The target is the [ribosomal protein bS18]-alanine N-acetyltransferase from Acetobacter, possibly just one domain of it: MSASQDITEAGPEFCEVYAAIHAESFEGSERWSASAFRSFLEMPRTLSLIASQDNEPTGFILARLAGDEAEILTLAVSRTFRRRGVAMALLRALRNRLENLNTTQLFLEVSARNEPAKALYLAADFEKIGTRPRYYADGSDADIMIWMT

The starting design is a 92-residue minibinder: NKEIKRLENELDKLEFRLEYVIIFWYNNIENFEEERAAIEKAIAEGKDKEALEEELEELKEKFERGQEGLVEQMADLKEQIEEVKEELAEAQ

The site centers on a hydrophobic patch formed by target W32, A36, F40, M43 and L73, across which the binder lays its first helix. Target R45, R64 and E69 supply charges at one end, while target R31 and S33 offer polar partners at the other. All structures and binding effects here are computed, and none has been tested experimentally. Each variant is compared with the incumbent, the best design so far.

## Variant 1: F16E+E34R

Should F16E+E34R be adopted, the target is predicted to be held far more weakly. In the incumbent, binder F16 rests against target M43, R64 and L73, and binder E34 forms a salt bridge with target R31. The variant cannot be placed reliably on the target. Putting a charge on a greasy patch and facing arginine with arginine are both plausible causes, but they cannot be separated here.

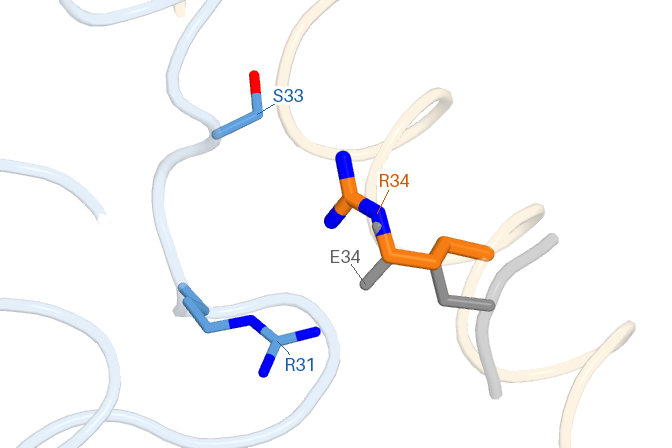
E34R is shown near target R31 and S33, with the old side chain gray, the new one orange and target residues blue. Throughout, dashed lines are the polar contacts of just the one model drawn; the text follows the consensus of the predictions, so the two can differ.

## Variant 2: N31T

The N31T variant roughly keeps its predicted affinity. Binder N31 hydrogen-bonds to target R31 and to the backbone of target G28 and R31, whereas threonine only grazes that loop. Elsewhere, binder Y20 gains contact with target W32, and binder R17 approaches the like-charged target R132. The lost bonds may be worth little, as is common near solvent. The incumbent stays.

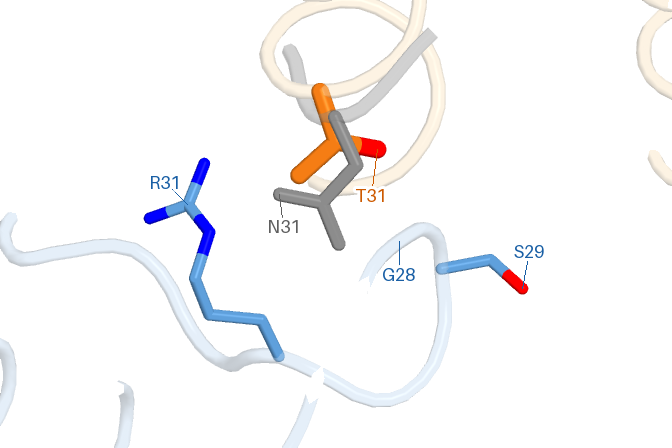
N31T is shown beside target G28, S29 and R31.

## Variant 3: N9V+G66V

With N9V+G66V, modeled engagement with the target likely intensifies. Binder N9 has no stable partner, while valine there packs against target G67. Binder position 66, in the second helix, makes no lasting target contact before or after. Added packing could help, as could a helix steadied by replacing glycine, but neither swap is isolated. Both carry forward.

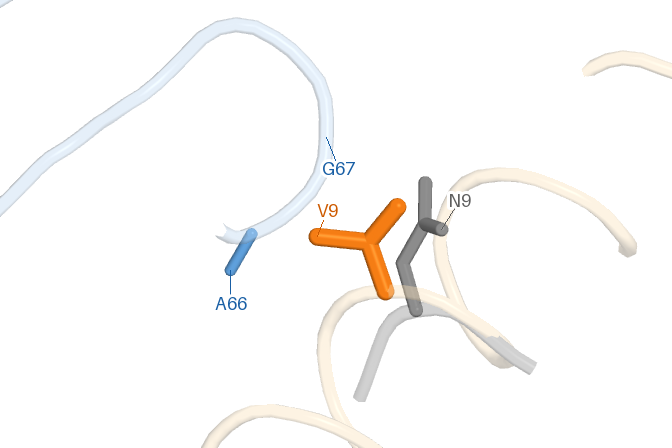
N9V is shown next to target A66 and G67.

## Variant 4: E30R

With E30R in place, the target is expected to be held more weakly. Binder E30 hydrogen-bonds to target S33, which the arginine only brushes. A carboxylate probably suits this spot near the start of a target helix better than a long, positive side chain that cannot accept the bond. The swap is dropped.

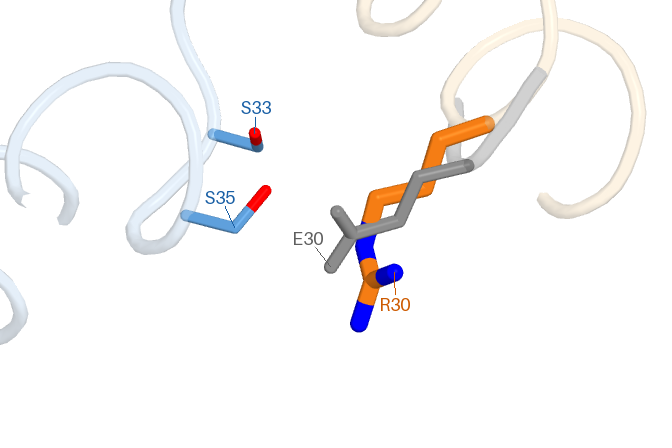
E30R is shown with target S33 and S35.

## Variant 5: Y20V+F24Y

The Y20V+F24Y variant loses a great deal of predicted affinity. Binder Y20 and F24 each lie against target W32 and F40. The shorter V20 reaches only F40, while Y24 retains both partners. Binder V9 also leaves target G67, and binder F16 leaves target F40. Thinner coverage of the aromatic patch may be responsible, though the added hydroxyl could also be costly to bury. Neither swap is kept.

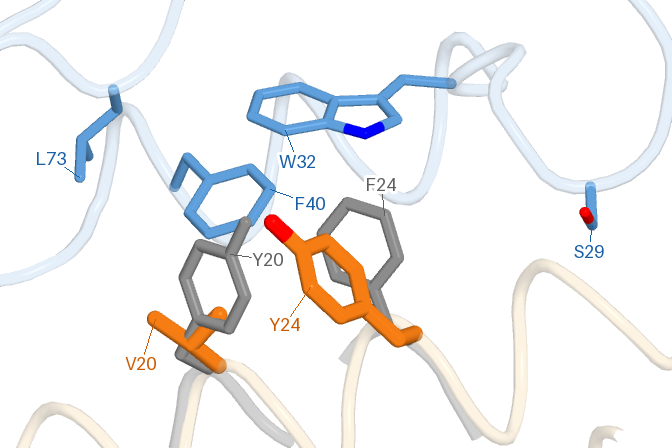
F24Y and Y20V are shown among target S29, W32, F40 and L73.

## Variant 6: R17Y+I23F+N28Q+E34P

This variant's computed engagement likely fades sharply, so the incumbent stands. Beforehand, binder R17 hydrogen-bonds to target Y135, and binder I23 nestles among target A36, S39, F40 and M43. Binder N28 skims target S29, and binder E34 pairs with target R31. No trustworthy bound arrangement emerges afterward. Phenylalanine may crowd the target helix, and proline removes a charge and tends to break helices, but the blame cannot be assigned.

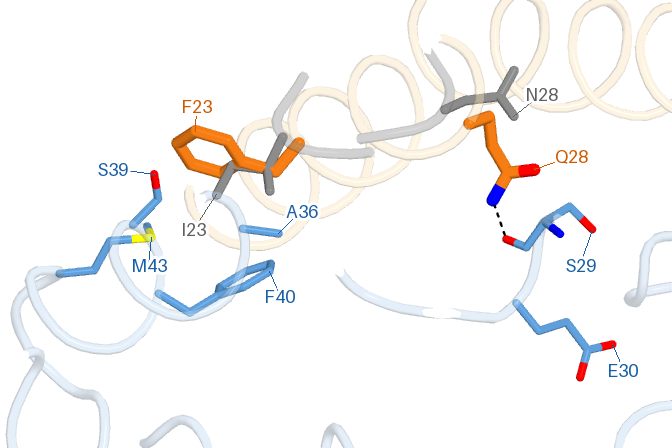
I23F and N28Q are shown with target S29, A36, S39, F40 and M43.

## Variant 7: F16I+R17E+F24Y+E30S

Should these swaps be adopted, the predicted hold on the target will be far weaker. Binder I16 merely grazes target R45 and R64, giving up the ring's packing against target F40, M43, R64 and L73. Binder E17 and S30 lose the hydrogen bonds to target Y135 and S33, respectively, and binder V9 slips off target G67. Binder Y24 keeps its aromatic neighbors. The losses probably add up, and the set is discarded.

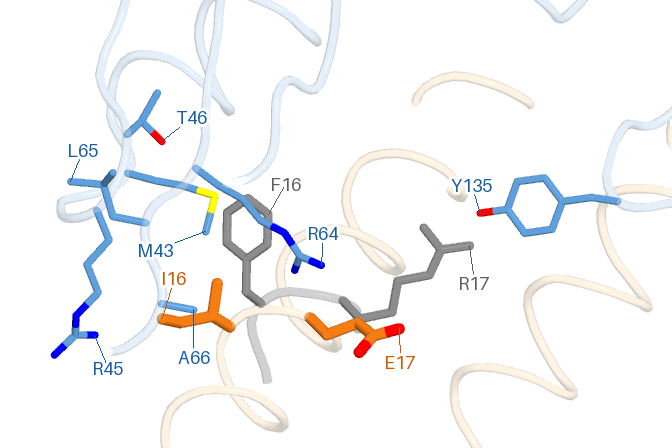
F16I and R17E are shown near target M43, R45, R64 and Y135.

## Variant 8: F24I+N27Q+E34D+K62R

This variant is predicted to lose affinity heavily and is not kept. Binder I24 hardly reaches target W32, and both it and binder F16 lose target F40. Binder Q27 preserves the backbone bonds to target R31 and S33 and meets W32, but gives up the S33 side-chain bond and A36 packing. Binder D34 loses the salt bridge to target R31, perhaps because it is shorter. Binder position 62 has only a faint contact with target S29 to lose, so the other swaps seem likelier culprits.

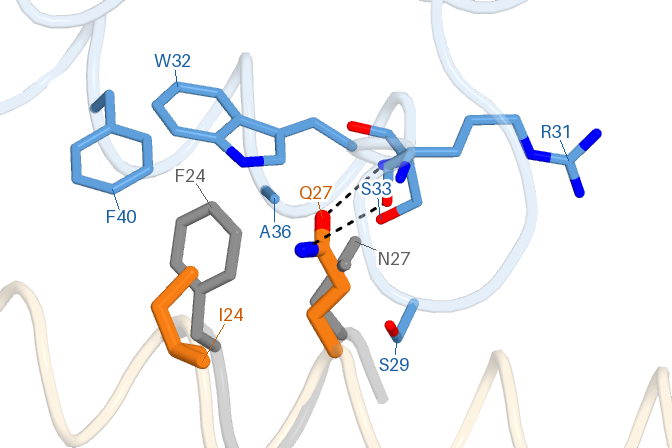
N27Q and F24I are shown with target R31, W32, S33, A36 and F40.

## Variant 9: K13E+E30Q

With K13E+E30Q, modeled engagement likely fades, and the incumbent remains. Binder K13 packs against target A66 and pairs with target E69, whereas glutamate turns to target R64. Binder R17 trades target Y135 for a salt bridge with target E71, and binder V9 and F16 lose some packing. Since binder Q30 still bonds to target S33, the charge reversal is the more plausible cause. New salt bridges need not repay what they displace.

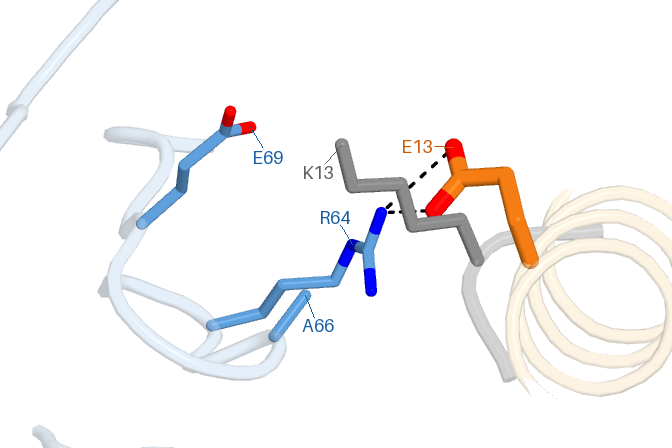
K13E is shown beside target R64, A66 and E69.

## Variant 10: Y20M

Should Y20M be adopted, the target is expected to be held about equally tightly. Binder position 20 exchanges target W32 for L73 while retaining F40. Binder V66 gains target S29, as binder V9 loses target G67 and binder F16 loses target F40. A long hydrophobic side chain apparently can stand in for the ring, but the incumbent keeps its tyrosine.

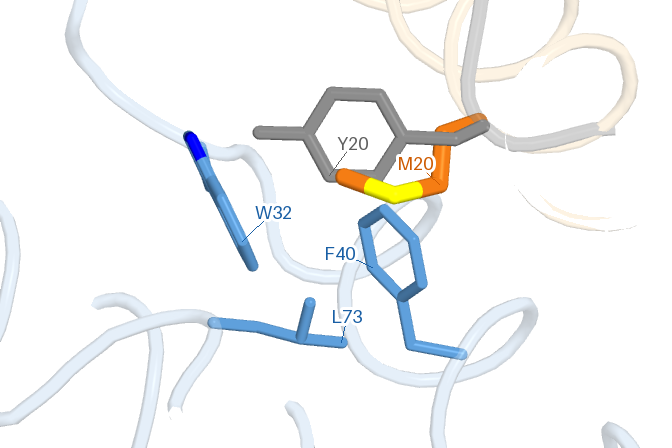
Y20M is shown among target W32, F40 and L73.

## Variant 11: F16M

The F16M variant loses predicted affinity. Methionine settles against target R45 and R64, abandoning target F40, M43 and L73, while binder R17 ends up near the like-charged target R64. This single swap suggests that hydrophobicity alone is insufficient here and that the broad ring helps span the patch. Binder F16 stays.

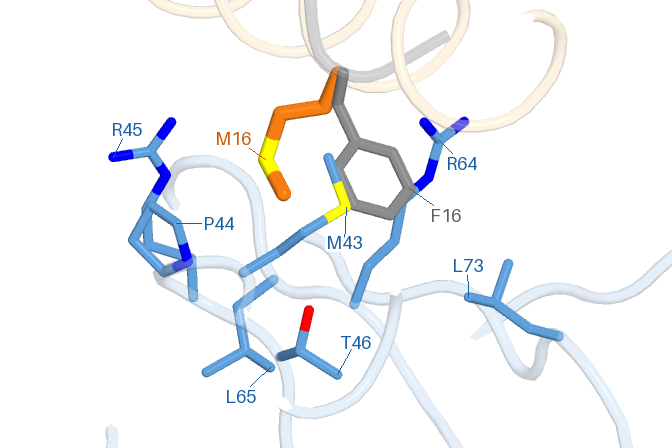
F16M is shown with target M43, R45, R64 and L73.

## Variant 12: F24M

The F24M variant's computed engagement likely intensifies, making it the incumbent. Methionine touches target W32 and F40 just as phenylalanine does, and binder V66 gains packing against target S29. The contacts do not fully explain the gain. A flexible, unbranched side chain may simply fit the two rings more comfortably.

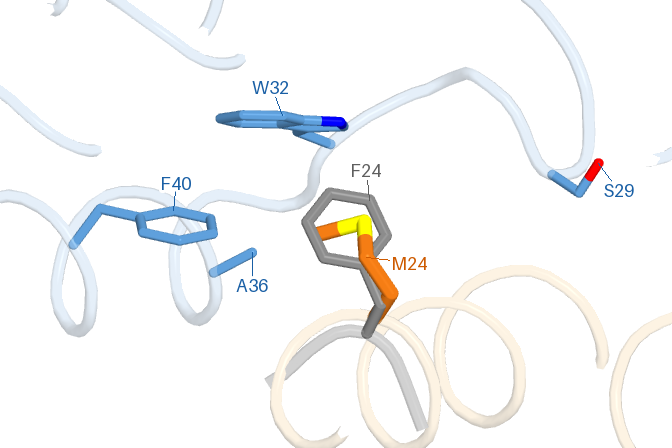
F24M is shown near target S29, W32, A36 and F40.

## Variant 13: K13M+E30S

With K13M+E30S in place, the predicted hold on the target weakens. Binder M13 cannot form the salt bridge to target E69 and only skims target R64 and A66. Binder S30 no longer hydrogen-bonds to target S33, and binder F16 loses target F40. Polar anchors vanish at both ends of the site, and either could matter. Both swaps are dropped.

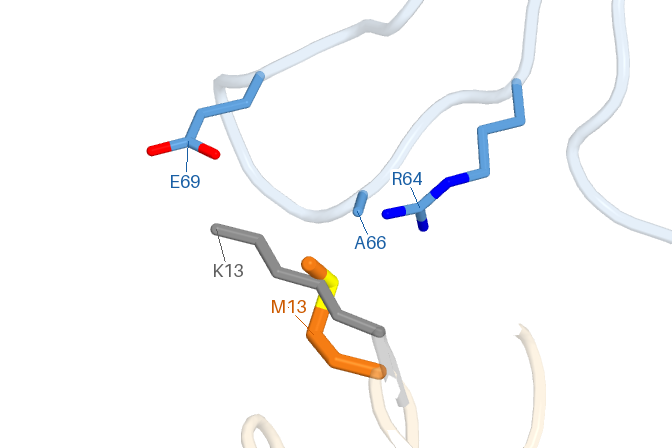
K13M is shown next to target R64, A66 and E69.

## Variant 14: K13R

The K13R variant is predicted to lose affinity. Although still positive, binder R13 loses target A66 and E69 and sits near target R132, where repulsion is plausible. Binder F16 again parts from target F40. Lysine's size and shape seem to matter along with its charge, and it is retained.

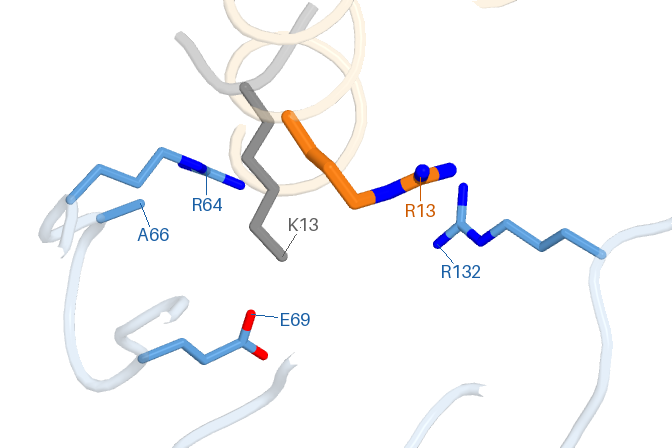
K13R is shown with target R64, A66, E69 and R132.

## Variant 15: E19Q+N31T+E35D+E87Q

This variant's modeled engagement likely intensifies, and all four swaps carry forward. Binder E35 only brushes target G28, but D35 forms a salt bridge with target R31. Binder T31 packs against that arginine in place of the earlier hydrogen bonds. Binder Q19 stays on target M43, binder Q87 has no stable target partner, and binder V66 loses target S29. Since N31T alone is about neutral in an earlier background, the new salt bridge is an attractive explanation, though no variant isolates it.

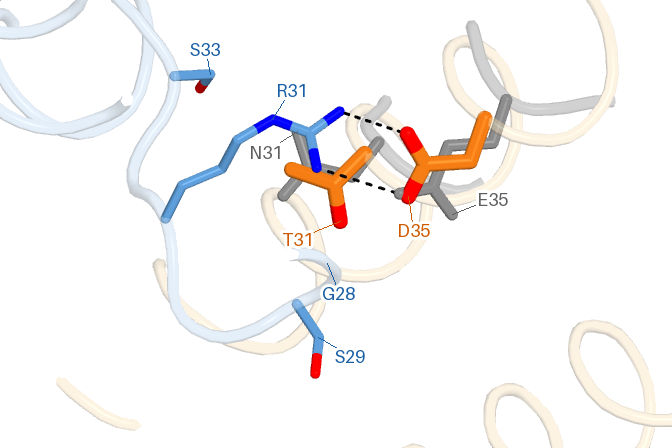
N31T and E35D are shown beside target G28, S29, R31 and S33.

## What the predictions favor

The best design is variant 15, which carries N9V+E19Q+F24M+N31T+E35D+G66V+E87Q and is predicted to bind far better than the start, with a confidently modeled interface: NKEIKRLEVELDKLEFRLQYVIIMWYNNIETFEEDRAAIEKAIAEGKDKEALEEELEELKEKFERVQEGLVEQMADLKEQIEEVKEQLAEAQ

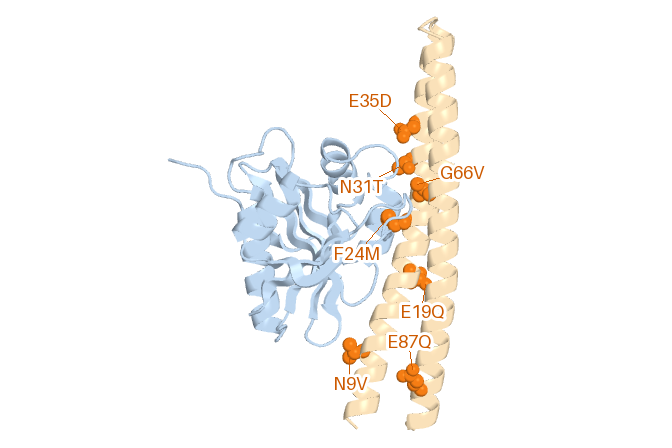
The final complex is shown with the target pale blue, the binder pale orange and side chains that differ from the start as orange spheres.

The predictions favor a helix with a hydrophobic center. Binder F16 spans target F40, M43, R64 and L73, and binder I23 sits against the target helix around A36. Binder position 20 accepts tyrosine or methionine, while position 24 does best with methionine against target W32 and F40.

Polar contacts flank that center. At one end, binder D12 pairs with target R45 and R64, binder K13 with target E69, and binder R17 with target Y135. At the other, binder N27 and E30 hydrogen-bond around target S33, and the acidic binder E34 and D35 both engage target R31. Binder V9 and V66 help as a pair, although only V66 touches the target in the final model, at A137.

On the binder, the predictions disfavor methionine at 16 and arginine at 13 or 30. Less directly, the combined swaps warn against shrinking position 20, enlarging 23, placing tyrosine or isoleucine at 24, and shortening or removing the acid at 34.